# Fitting a minibinder to the strands of cyanophycinase

An open β-strand poses a double chemical problem: its backbone needs hydrogen-bond partners, while its side chains need neighbors of suitable shape and charge. This site on a cyanophycinase from the Microgenomates group mixes such strands with nonpolar helix surfaces and acidic residues. Every structure here, and every gain, loss or tie, comes from computation rather than measurement.

The target sequence is MNADIIIGESSGAMIVGEFRPTYQNNKTIVTKGLGILKDTIIEAHYTQRDNHQALRDEMKMSGVEYGIGIDNNTGIIIDTKTYPKKYDVVGSGLVELIKKS

The starting 86-residue minibinder, the first running best, is MEEIEKIAEEEGEKPVLAVRVGDIIVIQFENGKFEIIVSEKLKKKNVIILISNSDGSGSLIKIRKENNRKIIERIEKGKLPIKIID

A model of the two together, with the target as the first chain:
């Protein structure tokens, strides 16, 4: 279902990607997201839950080209026509956009 | 500007950030929380806004214009405030 604007917060942000991190049995695995942002996996609470390496592992598990880590109290604003080359960051923390190596 | 001041009065918190993306305003307050303001006159398309909050809430909101009507659909029920103003 197409929309003009999508707003995702925390777990609602993480489901926007092509795959999403899923925490099961004290492990992180990847499952399908909504695929609204193609070729991307998203981690919220990025620094606060120490998910920097986890995001990289999830990118490898899912095979996506891009990973986005978003700290608490922080946001990223994406125009889908210019993503990933251009985006805006708001708030007090870190947003990391990582391309597959 | 008037919309931002009115919302600040209603929330009882001081805004520290306001970013306008076309017909959307993203406001952040001193406590780090966000609020989304959407104009009745929706012009901007192809926008994705992703936010991380510390309170464990999870919202997913889709907005589209159909037949001159603004359709707001909350897919994941979280506590992210979203308001509609002229």
């Amino acid at each position: 279902m197409n929309a003009d604007i999508i707003i995702g917060e925390s777990s609602g942000a993480m489901i926007v990607g092509e795959f999403r991190p899923t925490y099961q049995n004290n492990k992180t695995i990847v499952t399908k997201g909504l695929g609204i942002l193609k070729d991307t996996i998203i981690e919220a609470h990025y620094t606060q839950r120490d998910n920097h390496q986890a995001l990289r592992d999830e990118m490898k598990m899912s095979g996506v080209e891009y990973g986005i880590g978003i700290d608490n109290n922080t946001g990223i604003i994406i125009d889908t026509k210019t993503y990933p080359k251009k985006y805006d960051v708001v708030g007090s923390g870190l947003v990391e956009l990582i391309k597959k190596s | 500007m008037e919309e931002i001041e009115k919302i600040a009065e209603e929330e009882g918190e001081k805004p520290v950030l306001a970013v306008r993306v076309g017909d959307i305003i993203v406001i952040q307050f001193e406590n780090g929380k966000f609020e989304i303001i959407v104009s009745e006159k929706l012009k901007k398309k192809n926008v994705i806004i992703l936010i991380s909050n510390s309170d464990g809430s999870g919202s997913l909101i889709k907005i589209r214009k159909e037949n001159n009507r603004k359709i707001i659909e909350r897919i994941e029920k979280g506590k992210l405030p979203i308001k509609i103003i002229d």

The binder's fourth strand pairs with target strands on both sides, around I6 and I76, and its fifth runs along target D4 through E9. Below, residues belong to the binder unless identified as the target's.

## G to A at position 32, F to E at position 34, I to M at position 63

In the third strand, G32 grazes target N73 and F34 rests on target N73, T74 and V90. In the fifth, I63 covers target I5. Would these mutations be worth keeping?

No, predicted binding declines, and they are dropped. A32 makes no lasting contact, M63 keeps only backbone bonds, and E34 sits near target E9. Trading an aromatic cover for like-charge repulsion plausibly hurts, though no mutation is tested alone.

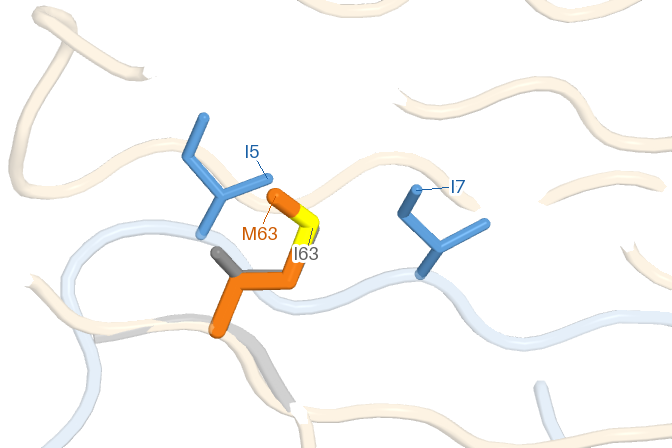
I to M at position 63 is shown by target I5 and I7, with the old side chain gray, the new orange and target residues blue. Here and below, any dashes link polar atoms that lie close in one sampled model; a bond that most other predictions lack is treated as absent in the text.

## L to I at position 42, S to I at position 59

Loop residue L42 touches target I5, while fifth-strand S59 hydrogen-bonds to target E9 through backbone and side chain. True or false: these mutations would cost some binding.

True, the prediction is weaker, so the running best stays. I42 still touches target I5, but I59 merely leans on target E9, and N53 also loses its bond there. The lost hydrogen bonds may be responsible.

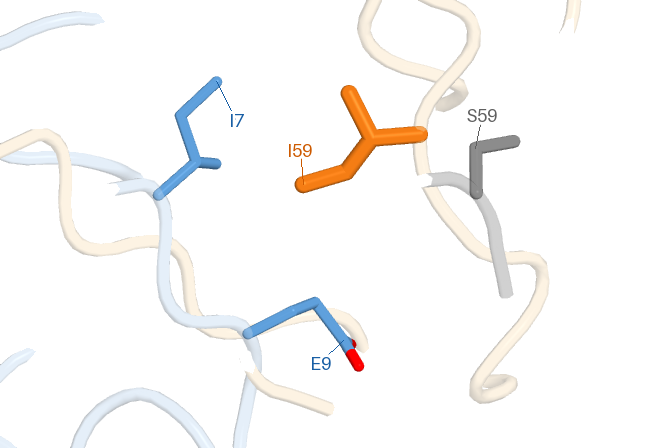
S to I at position 59 is shown by target I7 and E9, with the old binder overlaid on the new pose.

## S to K at position 54, I to V at position 71

Loop residue S54 lies against target N72; sixth-strand I71 has no lasting target contact. Is this variant predicted to improve on the running best?

Yes, and both mutations are carried forward. K54 only brushes target H45 and N72, and V71 stays clear. Elsewhere, V38 meets target I5 and N46 meets target M1 and T80, while other contacts lapse. The contacts offer no clear explanation.

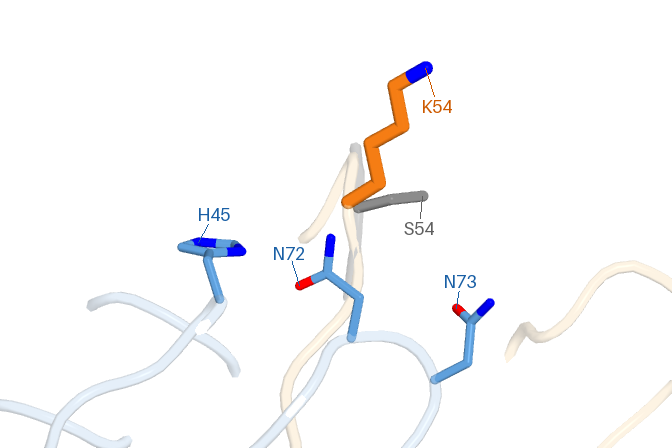
S to K at position 54 is shown by target H45, N72 and N73.

## L to D at position 17, K to F at position 62, L to P at position 80

First-strand L17 touches target G91, fifth-strand K62 touches target A3 and I6, and loop residue L80 touches target E9. Is this variant worth synthesizing for tighter binding?

Probably: it is predicted to bind better and becomes the running best. D17 rests on target V90 and hydrogen-bonds to the target's G91 backbone. F62 spreads over target M1, A3, I6 and I36, while P80 lets go. A ring suits that nonpolar patch, but the credit cannot be divided.

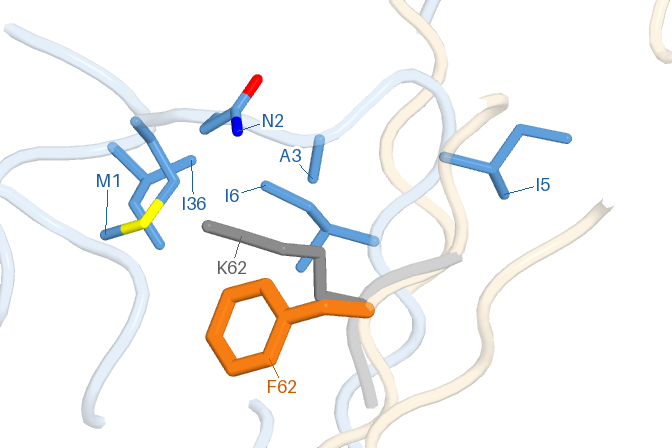
K to F at position 62 is shown by target M1, A3, I6 and I36.

## I to L at position 37, G to D at position 56, I to V at position 61

Third-strand I37 has no lasting target contact, loop residue G56 skims target S10, and fifth-strand I61 pairs with the target's I7 backbone. Should these mutations enter affinity maturation?

No, they sharply undermine predicted binding and are set aside. D56 gains a salt bridge to target R49, V61 keeps the pairing, and L37 stays clear. V38 and L42 lose touch with target I5 and D4, respectively, but the size of the drop is unexplained.

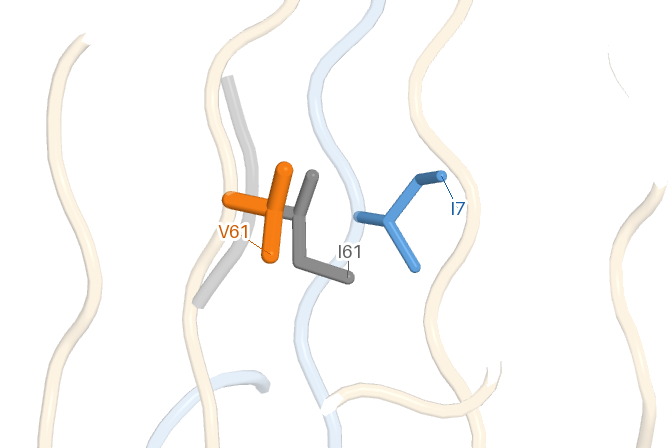
I to V at position 61 is shown by target I7.

## I to V at position 61, I to P at position 75

I61 pairs with target I7, while sixth-strand I75 has no lasting target contact. Would this variant bind better or worse than the running best?

Worse, by prediction, so it is discarded. V61 preserves the pairing and I82 gains contact with target I7, which does not explain a decline. Proline lacks a backbone NH and may disturb the binder's own sheet.

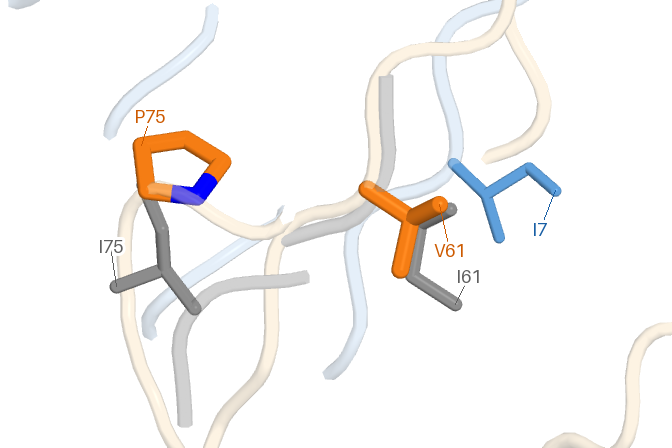
I to V at position 61 and I to P at position 75 are shown with target I7.

## G to D at position 56, I to V at position 61, I to P at position 75

This adds a mutation at G56, which skims target S10, to the previous pair. Would the three be worth adopting?

No, predicted binding again falls below the running best. D56 bridges to target R49, while S52 loses a hydrogen bond to target H45. The salt bridge does not rescue the pair.

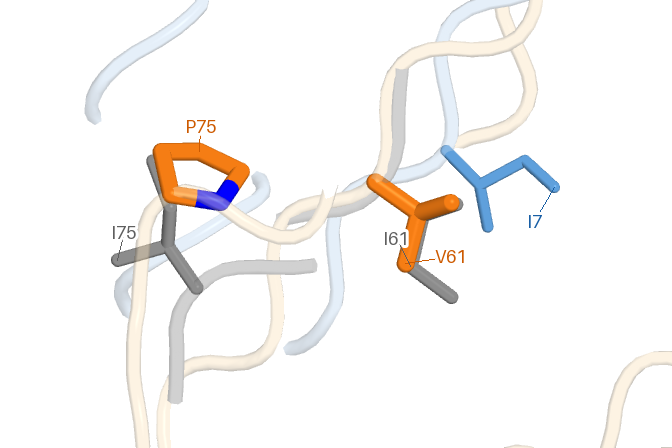
I to V at position 61 and I to P at position 75 are shown with target I7 in this variant.

## K to I at position 44, L to E at position 50

Loop residue K44 forms a salt bridge with target D79. Fourth-strand L50 nestles among target A13, V16, I42, I70 and I76. True or false: these mutations would cost some binding.

True, the predicted loss is large, and neither is kept. I44 gives up the bridge, and E50 occupies the pocket without reaching target I70. Burying a carboxylate among nonpolar groups is probably costly, and the broken bridge may add to it.

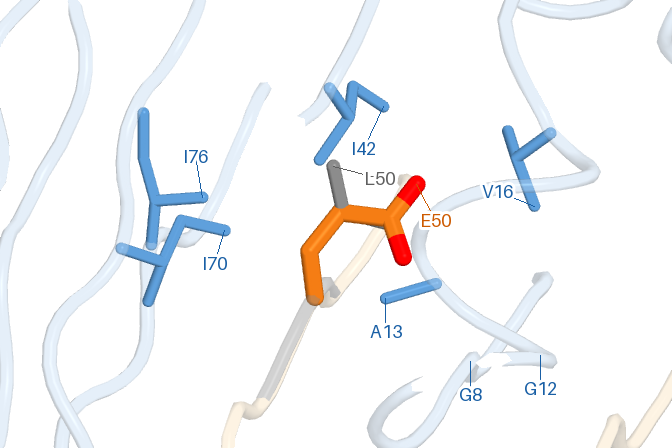
L to E at position 50 is shown by target A13, V16, I42, I70 and I76.

## N to W at position 46, N to S at position 53, L to E at position 60

In the loops, N46 makes backbone bonds to target D4 and T80, and N53 bonds to target E9 and S10. Fifth-strand L60 lightly touches target residues including G12, I15 and V16. Is an improvement predicted?

No, this is a long step backward, so the running best stands. W46 covers target M1, A3, I6 and T80 but loses the D4 bond; S53 keeps both partners. E60 approaches like-charged target E9, and the backbone bonds to target E9 and I7 each move along by one binder residue. The fifth strand appears to slip, perhaps to avoid burying the charge.

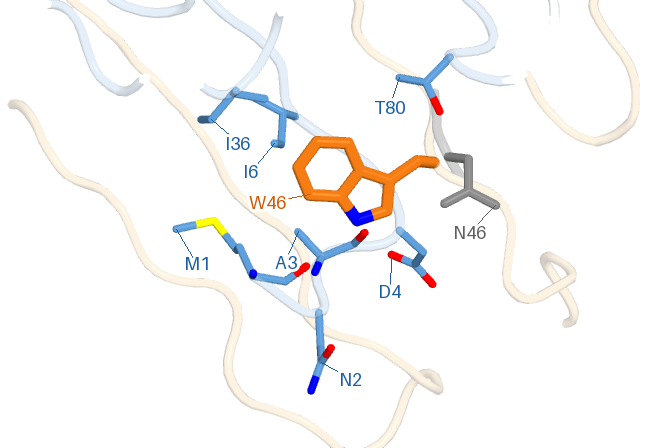
N to W at position 46 is shown by target M1, A3, D4, I6 and T80.

## I to T at position 48, S to T at position 52, L to W at position 60

In the fourth strand, I48 contacts target I36, L37 and T80, and S52 hydrogen-bonds to target H45 and N72. L60 grazes target G12 and I15. Is this variant worth synthesizing?

No, it is expected to bind worse and is dropped. W60 presses on target G12 and I15, but T48 loses its packing and T52 its side-chain hydrogen bonds. Threonine may be too small and polar at 48, and too bulky at 52.

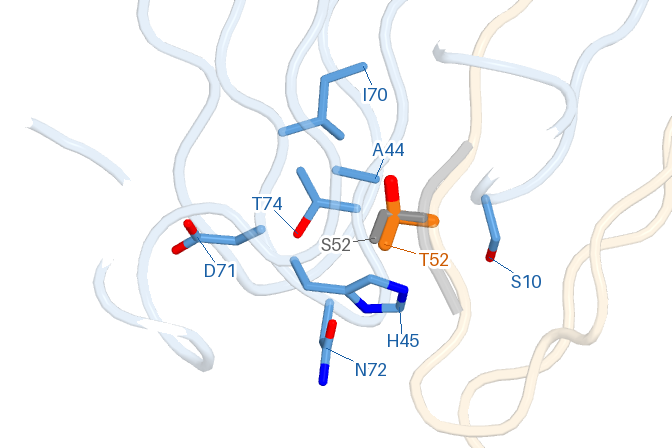
S to T at position 52 is shown by target A44, H45, D71 and N72.

## I to L at position 49, S to E at position 57, F to R at position 62

Fourth-strand I49 spans target I7 and I77, loop residue S57 skims target E9 and S11, and F62 covers target M1, A3, I6 and I36. Should these mutations enter affinity maturation?

No, computed binding weakens, and they are left out. L49 loses target I77, while E57 remains peripheral. R62 bridges to target D4 but keeps only I6 from the old patch. The bridge may not repay the lost nonpolar contact.

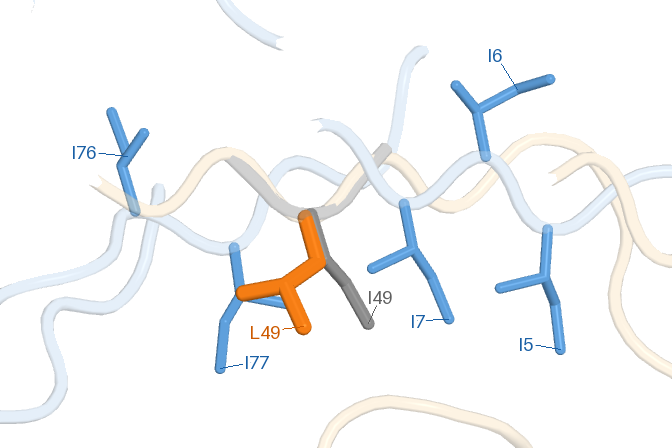
I to L at position 49 is shown by target I7 and I77.

## I to M at position 36, S to V at position 57, L to K at position 60

Third-strand I36 rests on target I7, S57 skims target E9, and L60 grazes target G12 and I15. Would this variant bind better or worse?

Far worse, by prediction, so the running best holds. M36 retains its contact, V57 makes a backbone bond to target E9, and K60 lies on target G12 and I15. D17 and V26 lose target V90. Both charges tried at 60 accompany large losses, suggesting that its nonpolar surroundings disfavor charge.

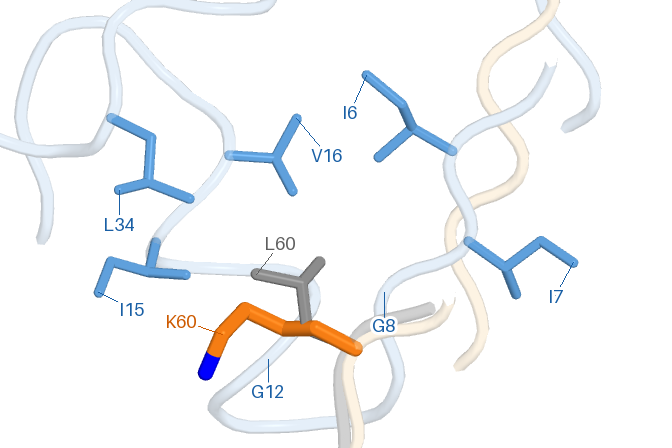
L to K at position 60 is shown by target G12, I15, V16 and L34.

## I to V at position 7, S to E at position 59, I to V at position 61

I7, in the binder's helix, has no lasting target contact. S59 and I61 pair through their backbones with target E9 and I7, respectively. Would these mutations be worth keeping?

Yes, predicted binding improves, making this the running best. V7 stays clear and both pairings persist, while I82 settles on target E9 and I84 on target I7. That added packing may help, but the contacts do not explain why glutamate is accepted so near target E9. V61 also appears in weaker variants, so it earns no individual credit.

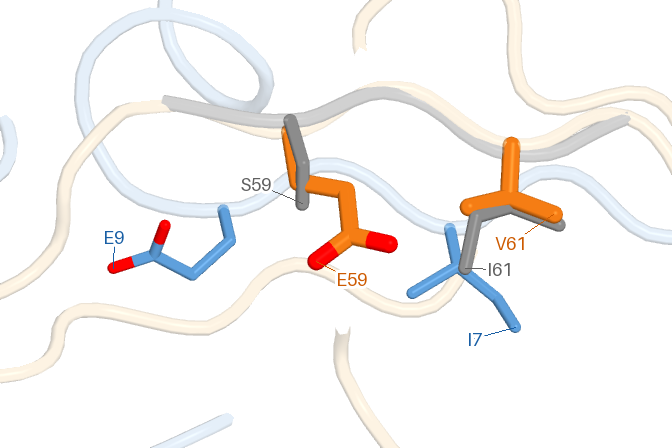
S to E at position 59 and I to V at position 61 are shown by target I7 and E9.

## L to V at position 50, V to Y at position 61, I to L at position 82

L50 fills the nonpolar pocket, V61 pairs with target I7, and loop residue I82 touches target E9. True or false: these mutations would cost some binding.

True, predicted binding drops steeply, and none is retained. Y61 adds packing on target I7 and L82 keeps its contact, but V50 no longer reaches target I42, and K45 loses its salt bridge to target D4. Valine probably underfills the pocket.

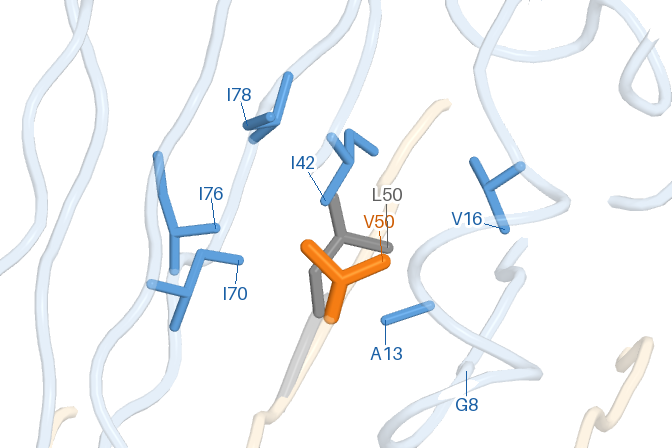
L to V at position 50 is shown by target A13, V16, I42, I70 and I76.

## E to P at position 40, E to T at position 59

Loop residue E40 has no lasting target contact; E59 pairs with the target's E9 backbone. Is this variant predicted to improve on the running best?

No, it is a step backward and is discarded. P40 stays clear, T59 keeps the pairing, and P81 gains contact with target E9. The contacts leave the decline unexplained.

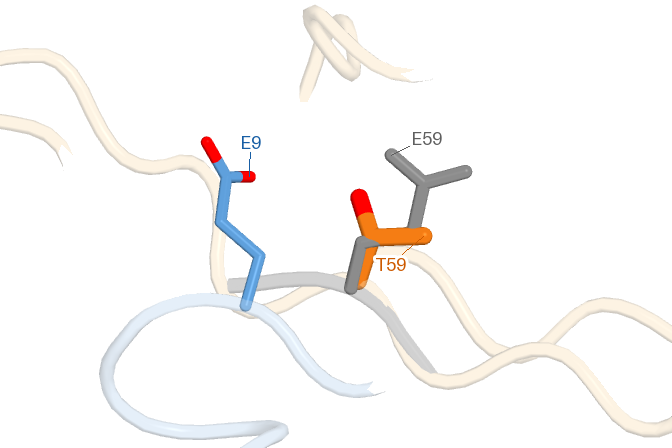
E to T at position 59 is shown by target E9.

## D to E at position 17, F to L at position 34

D17 touches target V90 and bonds to the target's G91 backbone. F34 covers target N73, T74, V90 and G91. Is this variant worth synthesizing?

No, it is predicted to bind much worse, so both mutations are dropped. E17 disengages, L34 keeps only target N73 and T74, and V19 and V26 lose target I77. The longer acid and smaller hydrophobe together seem to loosen this flank.

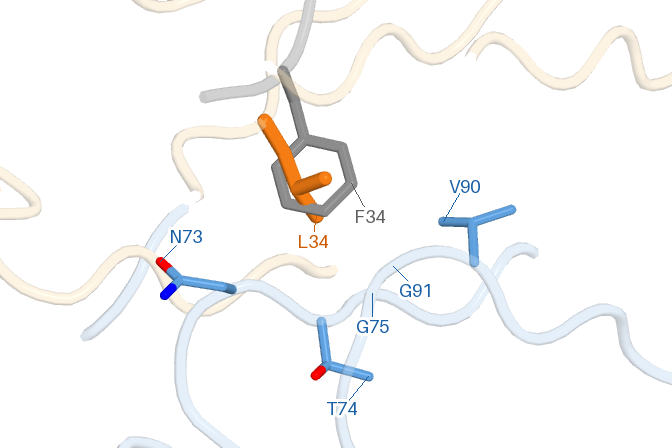
F to L at position 34 is shown by target N73, T74, V90 and G91.

## What this target asks of a binder

The overall best design is MEEIEKVAEEEGEKPVDAVRVGDIIVIQFENGKFEIIVSEKLKKKNVIILISNKDGSGELVFIRKENNRKVIERIEKGKPPIKIID

It carries V7, D17, K54, E59, V61, F62, V71 and P80, and is predicted to bind far better than the start, with a confidently modelled interface.

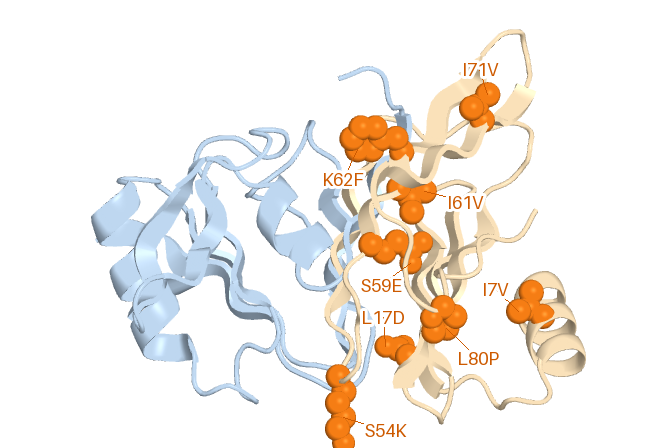
The final complex shows the target in pale blue, the binder in pale orange and side chains that differ from the start as orange spheres.

Because the mutations come in groups, preferences at single positions are inferences. The predictions favor a fourth strand paired on both sides, with isoleucine at 48 and 49, leucine filling the pocket at 50, and a small hydrogen-bonding serine at 52. They favor a fifth strand held in register, with leucine at 60 and phenylalanine at 62 over the target's nonpolar patch. Around target V90 and G91, they favor phenylalanine at 34 and a short aspartate at 17. Lysines at 44 and 45 complement target D79 and D4.

The predictions argue against charge at 34, 50 or 60, smaller side chains at 34, 48 or 50, proline in the sixth strand, and giving up nonpolar packing to gain a salt bridge.